Mutating a minibinder against oyster actin-depolymerizing factor 6-like

The target was actin-depolymerizing factor 6-like, from Ostreidae.

Target sequence: MPGGGMSGVTVADDAVTAYQALQKNKEHSFIIFKIQDEKKIIVAEKGDKSQSWDELISRLPPDNGAYVVYDLSYKAKSGAENTKPILITWAPDTASIKVKMMYSSSKDSLKKKLGEGLGIEIQANDHSDLDLNEIRQKQESKY

Starting binder: DEIDEEFERAYEYLLKLKEESEENGFSPKYQRKIDDLLEAFEESRNDKEDKRLALRYYKFTMNNQ

The two are predicted to dock like this:
């Protein structure tokens, strides 16, 4: 409970392991999390380095929520190619208000458990919010 | 108390935003976000823990716009 955040939703310890594998070891291109039983954020899926943004998008539930950490490639202000894990909260318009509220209100619990290193955060309510070029521009403009 | 006061301020502001969005023809996507928040607040106003969740949803939606 003390480490689970303000809503009472906790985060499974393997979330940290998966995040570090993505961030430090570059083992995954994305991680999808879900809230299990309205109580616990768990790792639902991991994408390997060969899997694309389109593969990630195809796996998002159409009427339920998810969290995504995606290892975003972008150009640093120095001009160097870089990567940064970004956090996406998927709360689609076709999901219930309870789902939207639960995922939105629990995002900080996940972020706190994962720790530092995240780039920008995106709220996505439909696929028009998931334009990779626009997301990359946001990361590049902020950093 | 603080939660109840914050909840009422946010609710009043959402009502103002709904009126403005309808009068000024803001995007359907923006209006849907306001409507969703209002529905969440309407469902939450009789329970303090529900109010806390609704306030986090509000802050997430409004502060990431």
């Amino acid at each position: 409970m003390p480490g689970g955040g303000m809503s009472g939703v906790t985060v499974a310890d393997d979330a940290v392991t998966a995040y570090q594998a993505l961030q430090k070891n570059k083992e995954h291109s994305f991680i999808i999390f879900k809230i299990q039983d309205e109580k616990k954020i768990i790792v639902a899926e991991k994408g390997d380095k060969s899997q694309s943004w389109d593969e990630l998008i195809s796996r998002l539930p159409p009427d339920n929520g998810a969290y995504v950490v995606y290892d975003l490639s972008y150009k640093a202000k120095s001009g160097a190619e870089n990567t940064k894990p970004i956090l996406i909260t998927w709360a689609p318009d076709t999901a219930s208000i309870k789902v939207k509220m639960m995922y939105s209100s629990s995002k900080d619990s996940l972020k706190k458990k994962l720790g530092e290193g995240l780039g920008i955060e995106i709220q996505a309510n439909d696929h028009s919010d998931l334009d990779l070029n626009e997301i990359r521009q946001k990361q590049e403009s902020k950093y | 108390d603080e939660i109840d006061e914050e909840f009422e301020r946010a609710y009043e502001y959402l009502l103002k935003l709904k009126e403005e969005s309808e009068e000024n023809g803001f995007s359907p996507k923006y209006q849907r976000k306001i409507d969703d928040l209002l529905e969440a607040f309407e469902e939450s106003r009789n329970d303090k823990e529900d109010k806390r969740l609704a306030l986090r949803y509000y802050k997430f939606t409004m502060n990431n716009q």

Every structure and outcome here came from computational prediction, with nothing measured at the bench.

1. The first variant carried R56G, in the binder's third helix. Arg56 had rested against the target's Met6, Ser7 and Ser105, hydrogen bonding to the backbones of Met6 and Ser105. Predicted affinity was higher, and this became the current lead. Gly56 made little contact, but binder Ala40 now met target Met101, while binder Leu53 reached target Met102 and formed a backbone hydrogen bond to Ser105. Removing the long side chain probably let the helices settle closer.

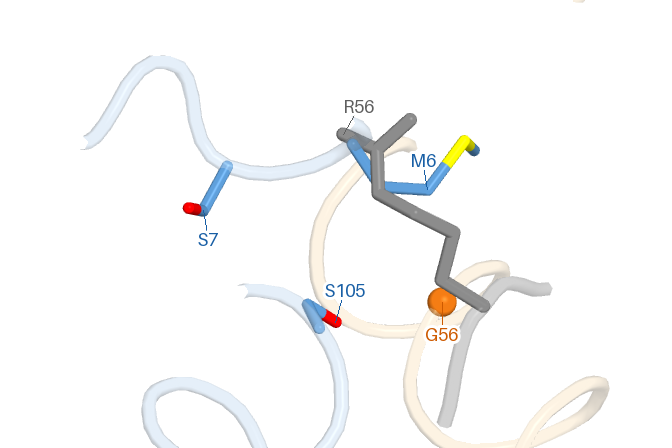
R56G, with the old side chain in gray, the new residue in orange and target Met6, Ser7 and Ser105 in blue. Here and below, any dashes link polar atoms that lie close in one sampled model; a bond that most other predictions lack is treated as absent in the text.

2. A54I enlarged a third-helix alanine that had only grazed the target's Met101. The variant ranked far worse. No reliable binding pose emerged, so crowding by the branched side chain was only a possible explanation.

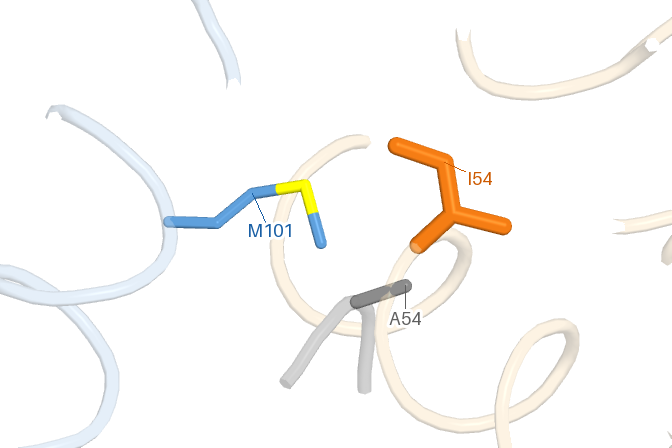
A54I beside target Met101.

3. Next came L53F/K59D, on the same helix. Leu53 had nestled among the target's Ser7, Lys98, Met101 and Met102, while Lys59 had brushed Met6. Predicted affinity was much lower. Phe53 lay against target Ser7 and Ser105 but lost the packing with Lys98 and both methionines. The rigid ring may have fitted that greasy patch poorly, although the charge reversal could also have contributed.

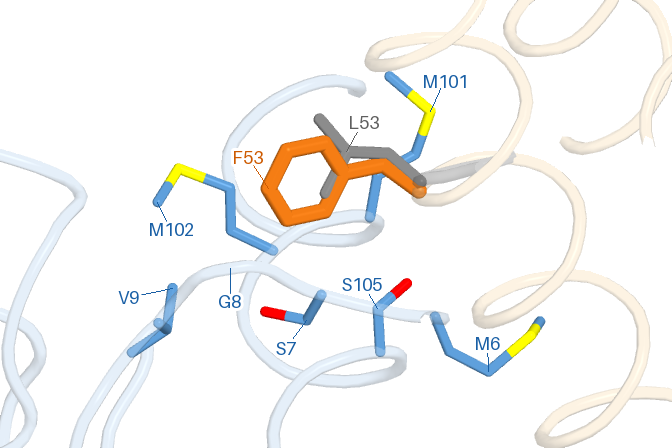
L53F among target residues including Ser7, Met101, Met102 and Ser105.

4. R52I/L55I changed two third-helix residues that had lightly touched the target's Met6. This variant was predicted to bind more tightly and became the current lead. Ile52 packed against target Met6, Ile55 found no steady partner, and binder Tyr57 lost a backbone hydrogen bond to target Ser105. The added nonpolar contact plausibly helped, but neither mutation was tested alone.

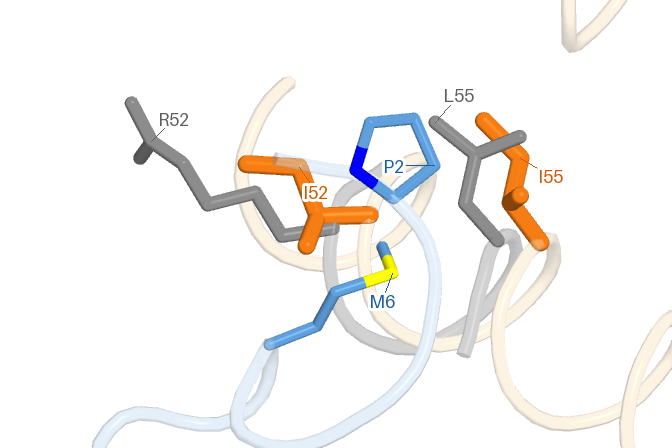
R52I/L55I with target Pro2 and Met6.

5. A40Y/Y57L involved two helices. Ala40, in the second, had sat against the target's Met101; Tyr57, in the third, had covered Lys100, Met101 and Ser104. The pair ranked far worse, and the binder could not be placed with confidence. Extra bulk at 40, altered packing at 57, or both might have been responsible.

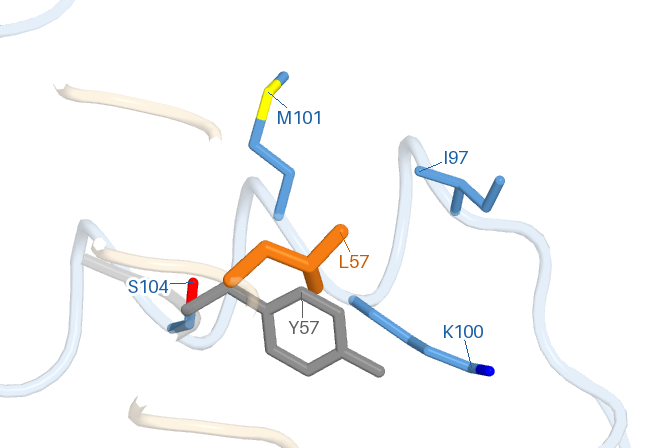
Y57L with target Ile97, Lys100, Met101 and Ser104.

6. S44T/Y57I replaced the same tyrosine along with Ser44, a second-helix residue that had skimmed the target's Met101. Binding was predicted to be much weaker, with no dependable pose. Isoleucine perhaps lacked the reach to cover the tyrosine's patch, though the threonine could not be cleared of blame.

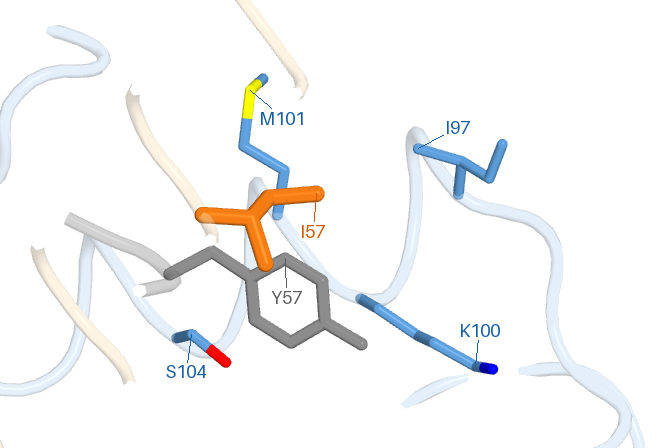
Y57I with target Ile97, Lys100, Met101 and Ser104.

7. K29Y/L53S/Y57N altered three contacts. Lys29, in the second helix, had formed salt bridges with the target's Asp126 and Asp129, while Leu53 and Tyr57 had both leaned on target Met101. The variant ranked far worse, and its placement was uncertain. Removing a complementary charge and two packing side chains together probably left too little to hold it.

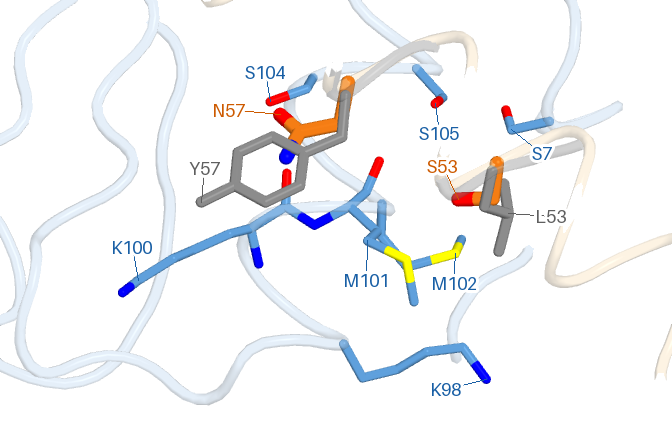
L53S/Y57N, laid onto the earlier design's pose, with target residues including Lys100, Met101, Met102 and Ser104.

8. K29H/K33S/Y57I again changed the salt-bridging lysine and the tyrosine, plus Lys33, which had scarcely reached the target's Asn125. Predicted affinity was far lower, and no convincing complex formed. Histidine, being mostly uncharged, would be expected to pair less well with aspartates, but its effect could not be separated from the others.

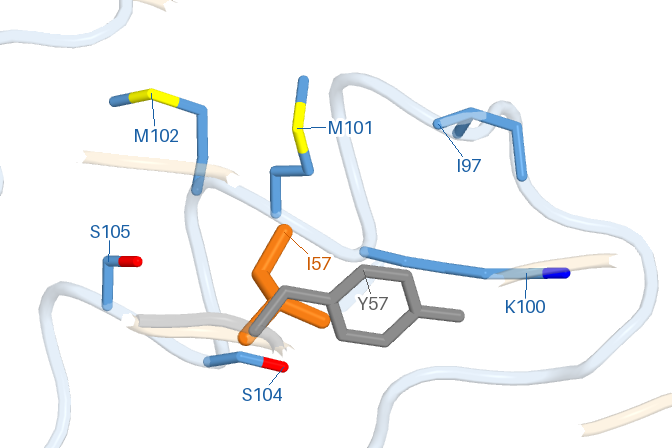
Y57I, laid onto the earlier design's pose, with target residues including Lys100, Met101 and Ser104.

9. In L38V/T61V/N64G, second-helix Leu38 had made no lasting target contact, and Thr61 and Asn64, late in the third helix, had grazed the target's Gln123. The variant ranked better and became the current lead. The new residues touched the target no more than the old ones, so their contacts did not explain the gain.

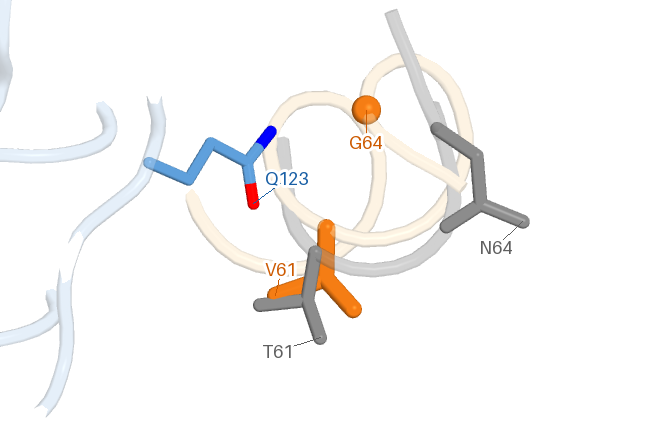
T61V/N64G near target Gln123.

10. I3L/K59N followed. First-helix Ile3 had brushed the target's Gly3 and Gly4, and in the current lead Lys59 hydrogen bonded to the backbone of that Gly4. Predicted affinity was essentially unchanged, so the lead stayed. Leu3 had no steady contact and Asn59 lost the hydrogen bond, suggesting that this bond mattered little.

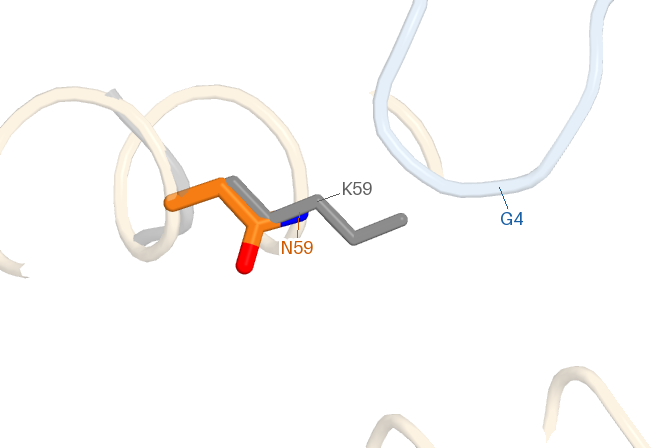
K59N near target Gly4.

11. E5R/N46Q/N63A changed residues in the first helix, a loop and the third helix, none in steady contact with the target. It ranked about the same and was not kept. Ala63 just reached target Gln123, while binder Ile55 and Lys59 lost their respective contacts with target Gly5 and Gly4. That glycine-rich tail apparently offered little grip.

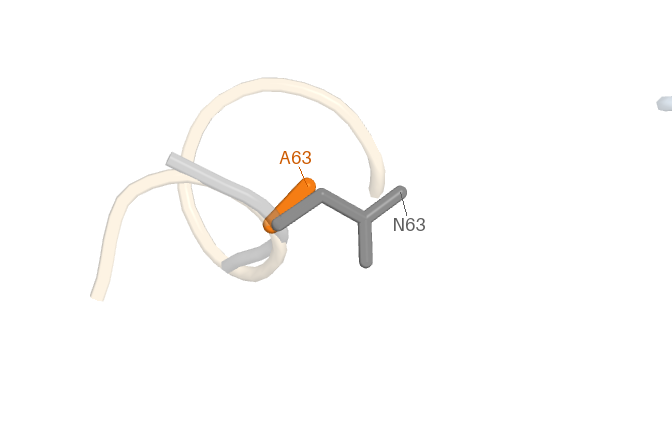
N63A, with no target residue close enough to be drawn.

12. Y57M alone replaced the tyrosine lying across the target's Lys100, Met101 and Ser104. Predicted affinity held level, and the current lead was retained. Met57 covered the same residues and added a backbone hydrogen bond to target Ser105, while the tail contacts lost in the previous variant again dropped away. A long, flexible side chain seemed able to stand in for the aromatic ring.

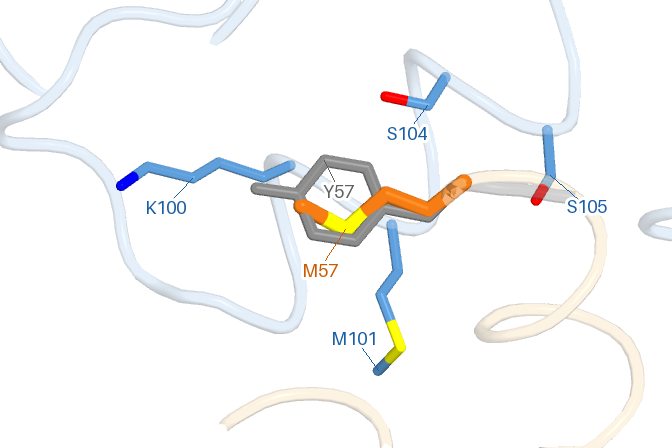
Y57M with target Lys100, Met101, Ser104 and Ser105.

13. In E6Y/F60L, first-helix Glu6 had hydrogen bonded to the target's Gly4 backbone. Third-helix Phe60 had packed against target Thr89, Ser104, Lys107 and Gln123, with a backbone hydrogen bond to the last. The variant was predicted to bind far more weakly. Leu60 lost Thr89 and that bond, Tyr6 had no steady partner, and the tail contacts thinned. Since shedding tail contacts had been tolerated before, the smaller side chain at 60 was the likelier cause.

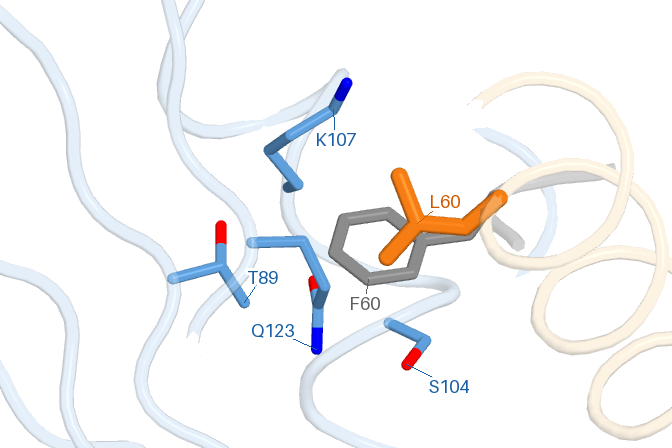
F60L with target Thr89, Ser104, Lys107 and Gln123.

14. I3L, now by itself, changed the residue bordering the target's Gly3 and Gly4. The ranking hardly moved, and the mutation was not carried forward. Leu3 only grazed target Gly4, consistent with a peripheral position.

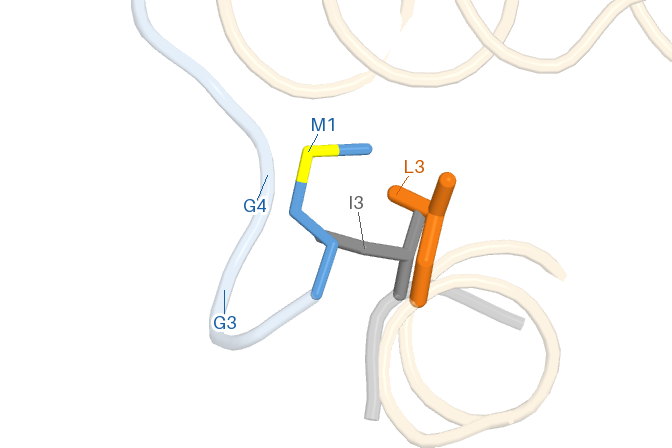
I3L near target Met1, Gly3 and Gly4.

15. N46Q/D50L/Y57M combined the methionine swap with changes at Asn46, which had no steady partner, and third-helix Asp50, which had skimmed the target's Lys98 and Met101. Predicted affinity was similar, leaving the current lead in place. Leu50 packed against target Lys98, Met57 behaved as before, and the same tail contacts disappeared. The extra packing apparently brought no net benefit.

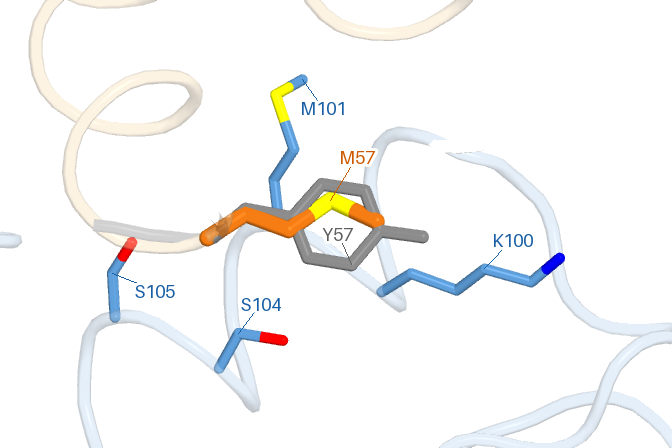
Y57M beside target Lys100, Met101, Ser104 and Ser105.

16. D36E/F60T changed the phenylalanine spanning target Thr89 and Gln123, together with second-helix Asp36. That aspartate had touched the target's Ile97 and formed a salt bridge with Lys100, close to the like-charged Asp93. The variant ranked far worse. Glu36 kept the bridge but left Ile97, and Thr60 retained only Gln123. Binder Arg32 and Ala40 also lost packing, although binder Lys33 gained a salt bridge to target Asp93 and binder Ile52 met target Met6. Losing the ring probably mattered, but it was not an isolated change.

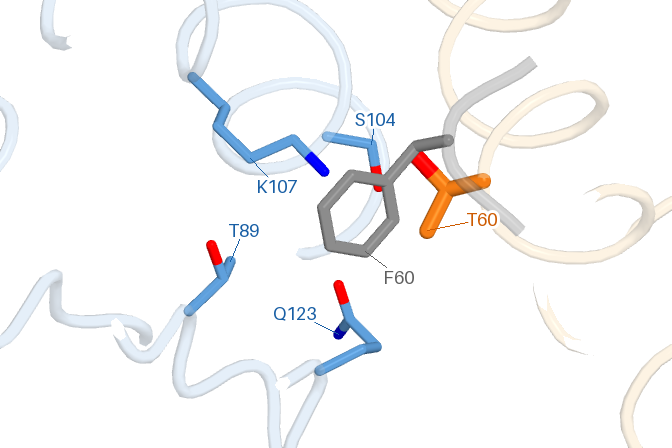
F60T with target Thr89, Ser104, Lys107 and Gln123.

17. A40L enlarged the second-helix alanine resting on the target's Met101. Predicted affinity was far lower, with no trustworthy pose. As tyrosine here had also appeared in a much poorer variant, the site probably had room only for a small residue.

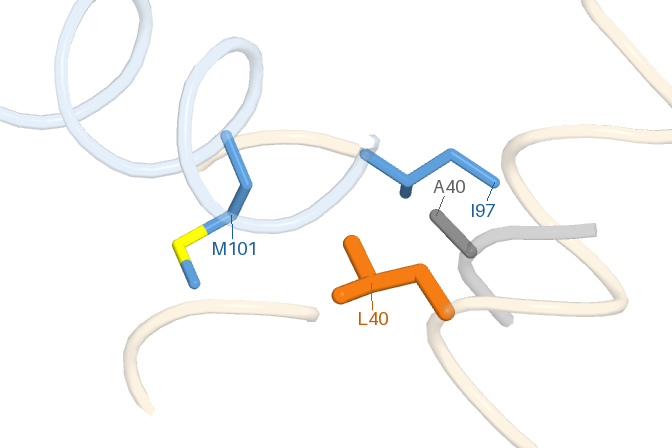
A40L with target Ile97 and Met101.

The best design was variant 9, carrying L38V/R52I/L55I/R56G/T61V/N64G, and it ranked far better than the start.

Final binder: DEIDEEFERAYEYLLKLKEESEENGFSPKYQRKIDDLVEAFEESRNDKEDKILAIGYYKFVMNGQ

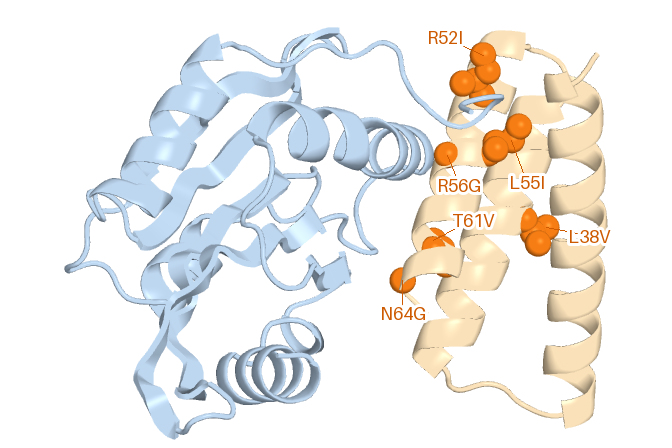
The final complex, with the target in pale blue, the binder in pale orange and side chains that differ from the start as orange spheres.

The predictions favored close, largely nonpolar packing along the target helix running through Ile97, Met101 and Lys107. On the binder, that meant leucine at 53 against the target's methionines, tyrosine or methionine at 57, and phenylalanine at 60 reaching toward target Thr89 and Gln123. Small residues suited the neighboring positions: alanine at 40 and 54, and glycine at 56. Around this core, the best design kept Lys29 paired with target Asp126 and Asp129, and Asp36 with target Lys100, though neither was tested alone. Its Ile52 and Ile55 lay along the target's glycine-rich tail, where some individual contacts seemed dispensable.

The predictions argued most directly against bulk at binder positions 40, 54 and 56. Less certainly, because the mutations came in combinations, they disfavored phenylalanine or serine at 53, shorter branched side chains at 57, and removing the ring at 60.